# Reshaping a nanobody against CutA, step by step

The starting design is a 125-residue nanobody (VHH) with no settled position on its target, the divalent-cation tolerance protein CutA from an Elusimicrobiota bacterium.

Target sequence: MENRYCVCLITAADKNQANKIAEILVEQRLAACVNIIPQIKSIYRWQEKIEKSEEFLLIAKTRSKLSKDIIRAVKEKHTYSVPEVIFTSIEDGSEEYLDWLGANTLFSSNIAPDKEDKSK

Starting nanobody: QVQLQESGGGTVQPGGSLKLSCSAAPEGILSKLDVGWFRQAPGQEREFVAGITVSSGSTYYADSVKGRFTISRDNAMNAVYLQMNSVKAEDTAVYYCAAEDVDDTDTPYGGIDYWGQGTQVTVSS

Computed backbone of the complex, before any changes:
């Protein structure tokens, strides 16, 4: 099966940031749906110390083709210097849901402006 | 290599109907394309009108045309159609067929890959 669709995992620092990122991704058709999971615990090494924080996890369903557009959009809205924006391919799913996903990510806005018209 | 050609434009009275066609080449190419219609009125930015996915043909419409316009695809004819009903003066524009290759992994970013030349629709009394 083609790698047409993917899940994007995004970590946000707080509820306001999580909502803003989720809304922008859906409004710009960069994602069909974004689930927001509150109150995740993050444990990580930062500047040689183990840090612990409470954050938000966003799960966005989208097209693999949009991955760089999503990374750019999230970086514009994120307060972190190294925000988590990672992708995993959807191997399979219900046909009706994947069609809905496709329909809601048709012709996204906030995409790279330099895309060349290949019909020329 | 991929070519899109619009046809069916013309003059129509308010409340009337018009059907636009977008023929694609080479044959069979629509199995790889999400296709949409965009329009541009004089002095305006080109705006999205309607789109149809490559697979089952799920559709999406701009709010301004929902309930009045219908996009459809005929893979056997290698064509996409826009049925325009209950047209209004604000529907006057050049209408463009546009397509995005759904499986292009060489350039993993969005954007329209192919544009047609456009067909004029004029709604006038």
């Amino acid at each position: 099966m083609e790698n047409r669709y993917c899940v994007c995992l995004i970590t946000a620092a707080d509820k306001n940031q999580a909502n803003k990122i989720a809304e922008i991704l859906v409004e710009q058709r960069l994602a069909a749906c974004v689930n927001i999971i509150p109150q995740i615990k993050s444990i990580y090494r930062w500047q040689e110390k183990i840090e612990k924080s409470e954050e938000f996890l966003l799960i966005a369903k989208t097209r693999s083709k949009l991955s760089k557009d999503i990374i750019r959009a999230v970086k514009e809205k994120h307060t972190y210097s190294v925000p988590e924006v990672i992708f995993t391919s959807i191997e399979d799913g219900s046909e009706e849901y994947l069609d809905w996903l496709g329909a809601n990510t048709l012709f996204s806005s906030n995409i790279a402006p330099d895309k060349e018209d290949k019909s020329k | 290599q991929v070519q899109l050609q619009e046809s069916g434009g013309g003059t129509v009275q308010p409340g009337g109907s018009l059907k636009l066609s977008c023929s694609a080449a080479p044959e069979g190419i629509l199995s790889k394309l999400d296709v949409g219609w965009f329009r541009q009125a004089p002095g305006q930015e080109r705006e999205f009108v309607a789109g149809i996915t490559v697979s089952s043909g799920s559709t999406y419409y701009a709010d301004s045309v929902k309930g009045r316009f219908t996009i459809s695809r005929d893979n056997a004819m290698n064509a996409v159609y826009l049925q325009m009903n209950s047209v209004k003066a604000e529907d006057t524009a050049v209408y463009y067929c546009a397509a995005e290759d759904v499986d292009d992994t060489d350039t993993p970013y969005g954007g329209i890959d192919y544009w047609g030349q456009g067909t004029q629709v004029t709604v006038s009394s």

Every structure here, and every gain or loss in binding, is a computational estimate rather than a measurement. Residues are numbered sequentially along each chain, not by an antibody scheme. Each step mutates the parent, meaning the best binder so far.

## Step 1: S58A+D103R+G110S+G111T

Set against the parent, S58A+D103R+G110S+G111T is predicted to bind worse. It removes a hydroxyl from the binder's CDR2 loop, while CDR3 has a charge reversed and two flexible glycines replaced. Neither design can be placed reliably, so contacts cannot explain the drop. The starting design remains the parent.

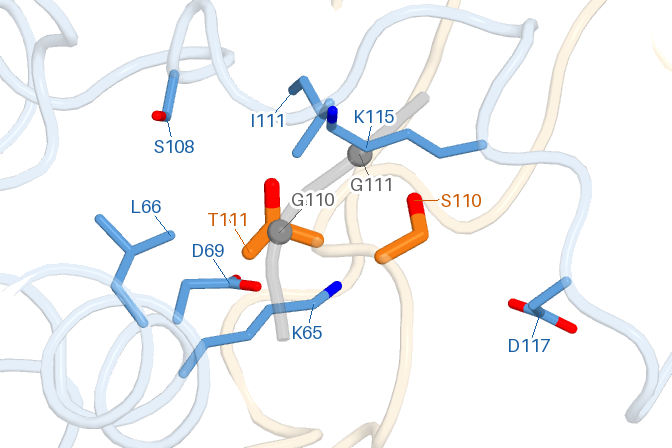
G110S and G111T with target K65, L66, S108 and K115, showing old side chains in gray, new ones in orange and target residues in blue. In every panel, a dashed line is a polar contact in that particular model; a bond that most other predictions lack is treated as absent in the text.

## Step 2: V102L+Y109W+G110S

The V102L+Y109W+G110S variant loses predicted affinity. All three mutations enlarge CDR3 residues, but the nanobody still finds no definite seat, leaving the cause unclear. The parent stays.

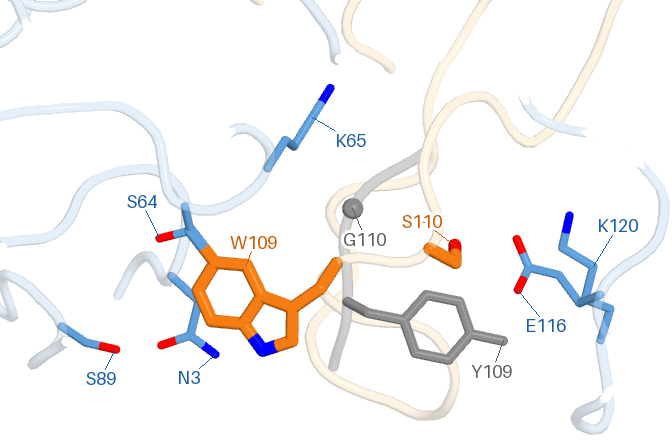
Y109W and G110S with target N3, S64 and K65, the old binder laid onto the new pose.

## Step 3: V54P+S56L+G57D+Y109W

In the V54P+S56L+G57D+Y109W variant, predicted recognition of CutA improves on the parent, and a credible pose emerges. In CDR2, L56 lies against target E95, E96 and D99, and its backbone hydrogen-bonds to D99. Its neighbours P54 and D57 only graze target R4 and D99, respectively. In CDR3, W109 rests on target S67 and K68.

Leucine and tryptophan may give the two loops broad surfaces to lay against the target's helices, though no mutation can be credited alone. All four carry forward.

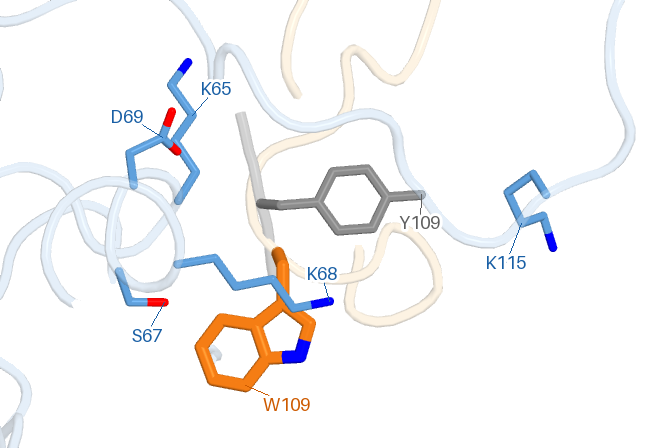
Y109W with target K65, S67, K68, D69 and K115.

## Step 4: L56K+S58F+Y60W+I112V

The L56K+S58F+Y60W+I112V mutations severely compromise predicted affinity, and the pose becomes uncertain. Besides the contacts of L56, the parent has S58 hydrogen-bonded to target D99 and I112 against target F107 and S108. Its Y60 hydrogen-bonds to target R63 while leaning on A103 and F107.

Tryptophan lacks tyrosine's hydroxyl, and two enlarged side chains might crowd CDR2. Offering lysine to an acidic patch does not rescue the set, which is dropped.

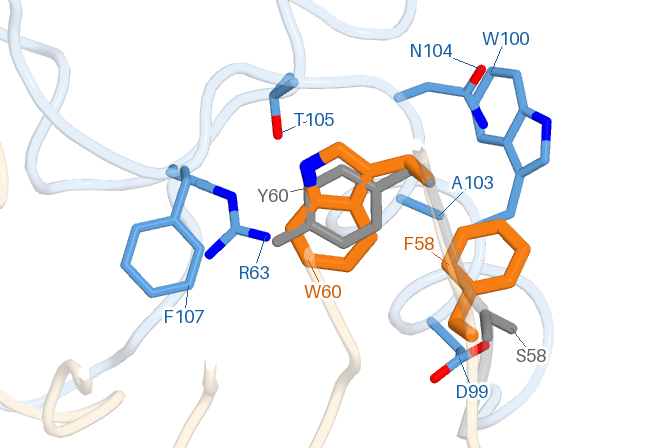
Y60W and S58F with target R63, D99, A103 and F107, the variant laid onto the earlier design's pose.

## Step 5: L56H+A98S+W109N+G111I

Compared with the parent, L56H+A98S+W109N+G111I is computed to be far worse, with no dependable placement. The parent's A98 and G111 only brush target F107 and P113, respectively, but its L56 and W109 each sit on a target helix. Making those two more polar, and one much smaller, plausibly loosens both footholds. The parent is kept.

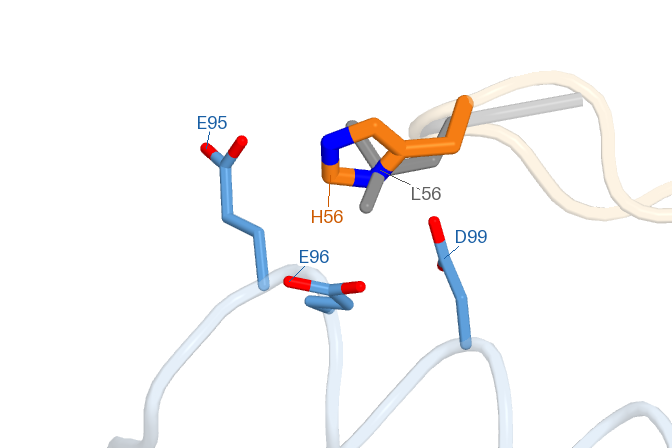
L56H with target E95, E96 and D99.

## Step 6: S58G+E100G+G111S

The S58G+E100G+G111S variant loses a great deal of predicted affinity, along with its defined pose. The new glycines remove the hydroxyl that binder S58 offers target D99 and the side chain that binder E100 lays against target K65 and F107. They may also slacken the loops, while G111S adds bulk near target P113. Nothing carries forward.

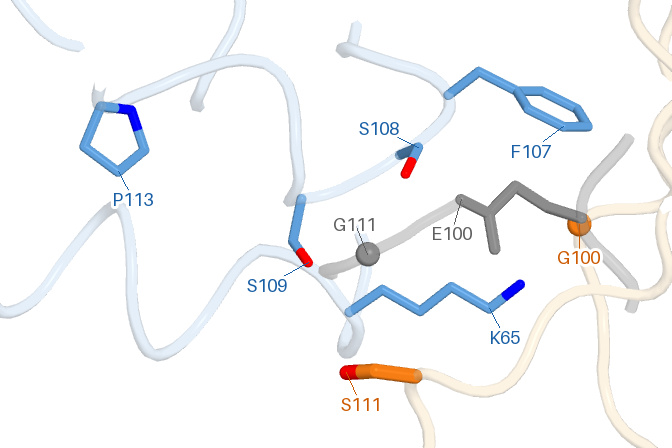
E100G and G111S with target K65, F107, S108 and P113.

## Step 7: G36L+G111F

In the G36L+G111F variant, modelled recognition is far poorer than in the parent, which stays. Binder G36, in CDR1, just reaches target F107, and binder G111 just reaches target P113. With large side chains at both sites, no clear pose remains. A glycine with little contact need not mark a pocket: it may sit where space is tight or the backbone must bend unusually.

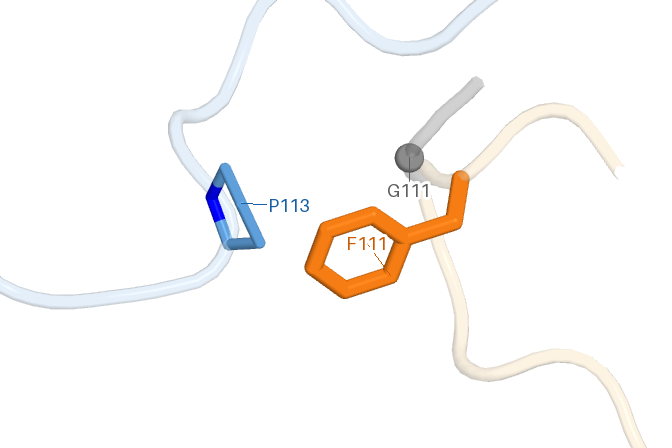
G111F with target P113.

## Step 8: V35P+V102L

The V35P+V102L mutations greatly boost predicted affinity. Their own contacts hardly explain it: binder P35 skims target F107 as valine did, and L102 rests on target R4 where valine met both N3 and R4.

More happens elsewhere. Binder D34 leaves target F107 to pack and form a salt bridge with target R4, and binder D104 pairs with target K118, although binder G110 loses its backbone hydrogen bonds to target K65 and S109. Proline may shape CDR1 so that D34 meets the arginine, but its effect cannot be separated from leucine's. This variant becomes the parent.

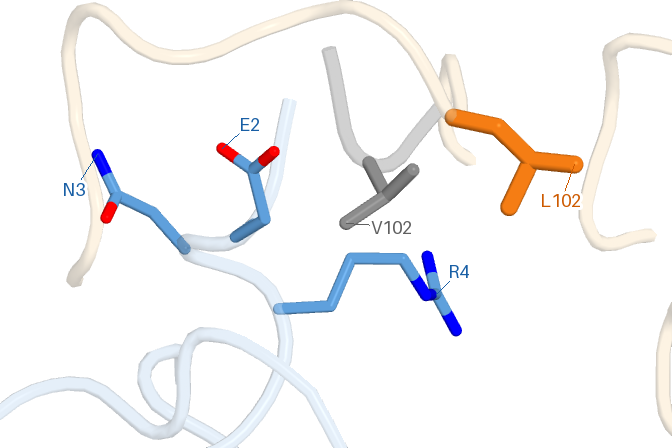
V102L with target E2, N3 and R4.

## Step 9: S55A+G110S

Against the new parent, S55A+G110S is predicted to be worse. Binder A55 retains serine's contact with target E95. Binder S110 replaces glycine's light touches with a hydrogen bond to target K65 and packing against K115.

However, binder S58 loses its hydrogen bond to target D99, and binder W109 no longer packs against target S109. The local gain may come at the expense of the wider fit. Neither mutation is kept.

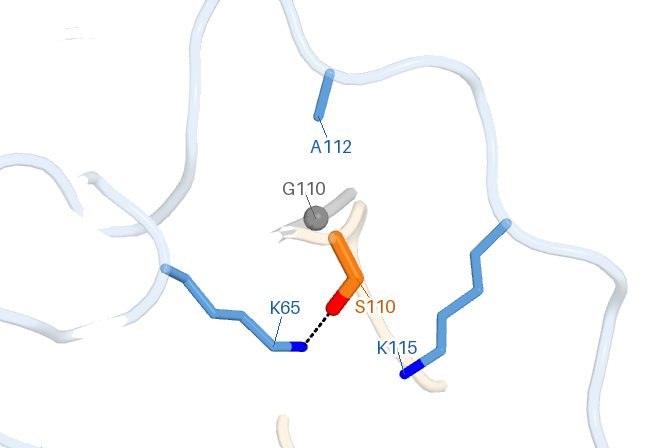
G110S with target K65, A112 and K115.

## Step 10: S58I+E100I+G110S

The S58I+E100I+G110S variant suffers a large loss of predicted affinity. Binder I58 trades a hydrogen bond to target D99 for packing, and S110 again bonds to target K65. Binder I100 still lies against target K65 and F107, but cannot form glutamate's salt bridge with the lysine.

Binder D113 also loses its bridge to that lysine. Stripping target K65 of these acidic partners is a likely cost, which new hydrogen bonds from binder S55 and W115 do not offset. The parent stands.

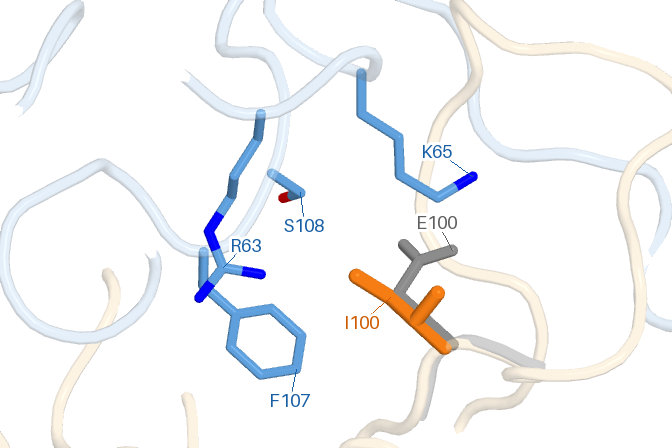
E100I with target R63, K65, F107 and S108.

## Step 11: G36F+E100Q+D103M

In the G36F+E100Q+D103M variant, computed recognition is much poorer than in the parent. The pose shifts, with binder F36 meeting target L106 where glycine grazed F107. Neutral Q100 hydrogen-bonds to target R63 but gives up the salt bridge with K65 and the packing on F107. Binder position 103 has no lasting contact before or after.

Binder P108 also loses its backbone bond to target K65. Bulk at 36, lost charge at 100 or both could be responsible, and the set is discarded.

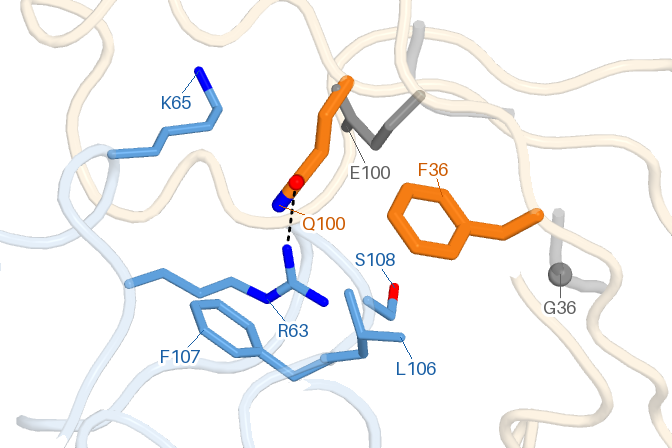
E100Q and G36F with target R63, K65, L106 and F107.

## Step 12: D34E+L56R+T105I+G111E

The D34E+L56R+T105I+G111E mutations sharply reduce predicted affinity and leave no trustworthy pose. In the parent, D34 forms salt bridges with target R4 and R63, L56 sits on the acidic helix, and T105 brushes target N3. Binder G111 hydrogen-bonds through its backbone to target K65 and K115. Glutamate there looks attractive by charge but might distort that close approach, though any of the four could contribute. The parent is unchanged.

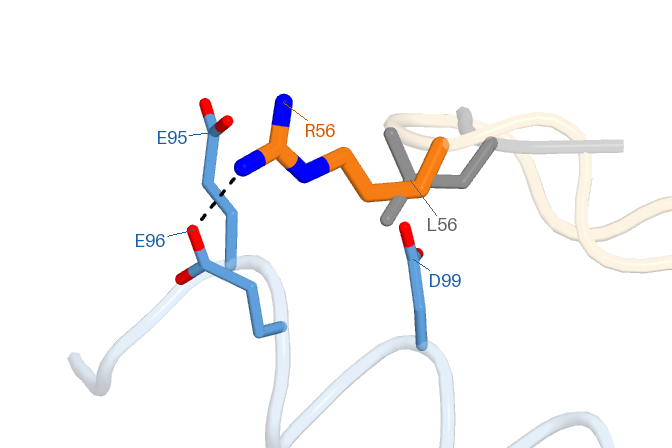
L56R with target E95, E96 and D99.

## Step 13: D34E+S58I+I112V

Relative to the parent, D34E+S58I+I112V is predicted to bind better. Binder E34, one carbon longer than aspartate, keeps the bridges to target R4 and R63 and also reaches F107. The smaller V112 stays on target F107 and makes a backbone hydrogen bond to S108. Binder I58 gives up serine's hydrogen bond and only skims target D99 and A103.

Binder S55 gains a backbone bond to target D99, and G110 recovers its backbone bonds to target K65 and S109. These gains appear to outweigh lost packing on target E95 and K118. All three mutations carry forward.

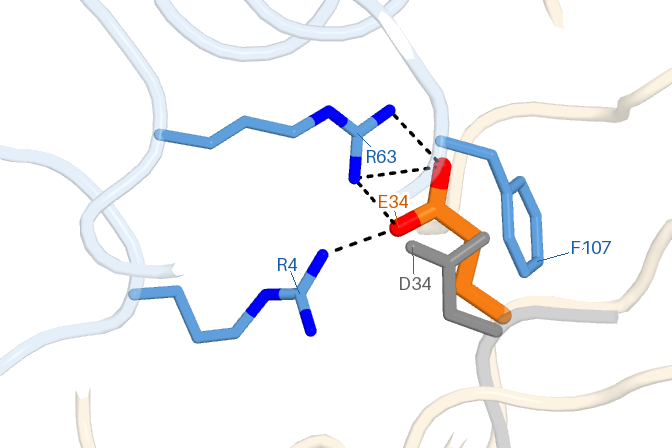
D34E with target R4, R63 and F107.

## Step 14: L56R+T105V

The L56R+T105V variant loses predicted affinity. Binder R56 keeps leucine's contacts with target E96 and D99 and even adds a salt bridge to E96. Binder V105 only grazes target E2 and N3, where threonine rested on E2.

The contacts do not clearly explain the loss. An exposed salt bridge may not repay the cost of ordering and desolvating arginine, or valine may be at fault. The parent stays.

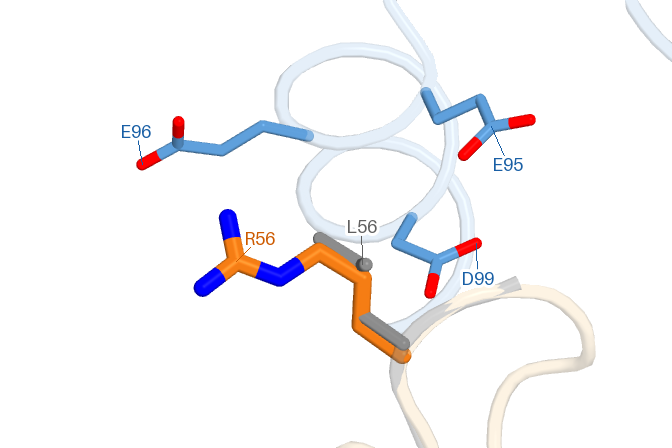
L56R with target E95, E96 and D99.

## Step 15: P54F+D104E

In the P54F+D104E variant, predicted recognition falls far below the parent's. Binder P54 lightly touches target Y5 and D99, whereas F54 lies on target M1. Position 104 has no stable contact in either binder.

Farther off, binder E34 slips from target F107, and binder W109 loses its packing on target L66 and its hydrogen bond to D69. This suggests a disturbance spreading across the interface, perhaps from a reshaped CDR2. Neither mutation is retained.

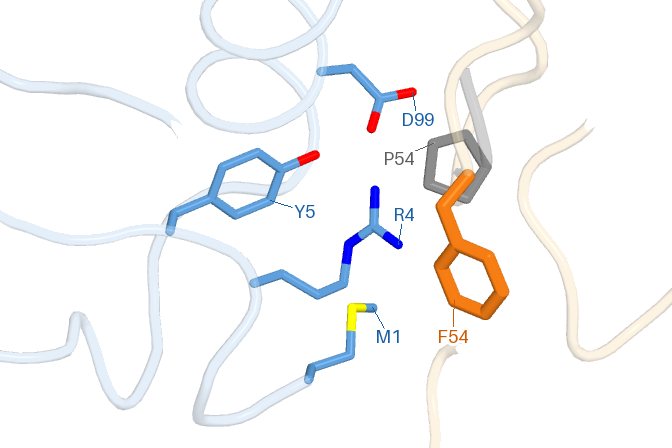
P54F with target M1, R4, Y5 and D99.

## The resulting design

The best design comes from step 13 and is predicted to bind far better than the start, with a confidently modelled interface. It carries D34E+V35P+V54P+S56L+G57D+S58I+V102L+Y109W+I112V.

Final nanobody: QVQLQESGGGTVQPGGSLKLSCSAAPEGILSKLEPGWFRQAPGQEREFVAGITPSLDITYYADSVKGRFTISRDNAMNAVYLQMNSVKAEDTAVYYCAAEDLDDTDTPWGGVDYWGQGTQVTVSS

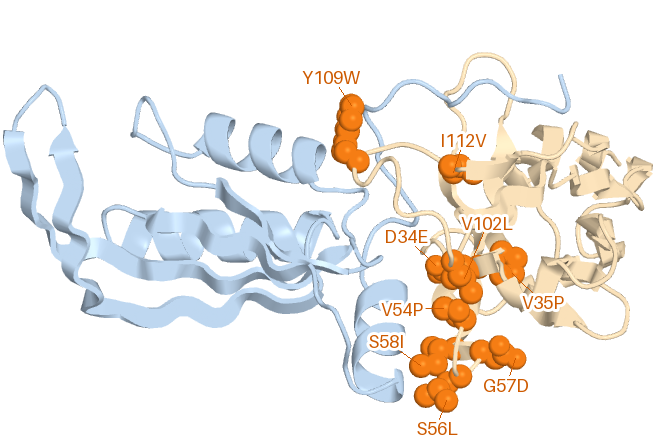
The whole final complex, with the target in pale blue, the binder in pale orange and side chains that differ from the start as orange spheres.

## What CutA wants from a binder

The predictions favor acidic side chains facing the target's basic ones: binder E34 with R4 and R63, E100 with K65, and D113 with K65 and K115. They also favor nonpolar cover for target F107, supplied by binder V112 and framework residues F38 and F48.

In CDR3, they favor a large aromatic followed by glycines. Binder W109 nestles among target L66, S67, K68, I111 and A112 and hydrogen-bonds to target D69 and S109, while the backbones of binder P108, G110 and G111 hold target K65. Binder L102 covers target R4.

In CDR2, the favored arrangement puts leucine at 56 against the acidic helix, with hydrogen bonds from binder T53, S55 and L56 to target D99, and from binder Y60 to target R63. Prolines at binder positions 35 and 54 touch little and may help through loop shape.

The predictions argue against replacing binder glycines 36, 110 or 111, removing the charge at 100, or swapping leucine at 56 for lysine, arginine or histidine. Every variant with such a change fares worse, although each carries other mutations too. Above all, they favor adding a contact only where the surrounding network of backbone bonds and salt bridges largely holds.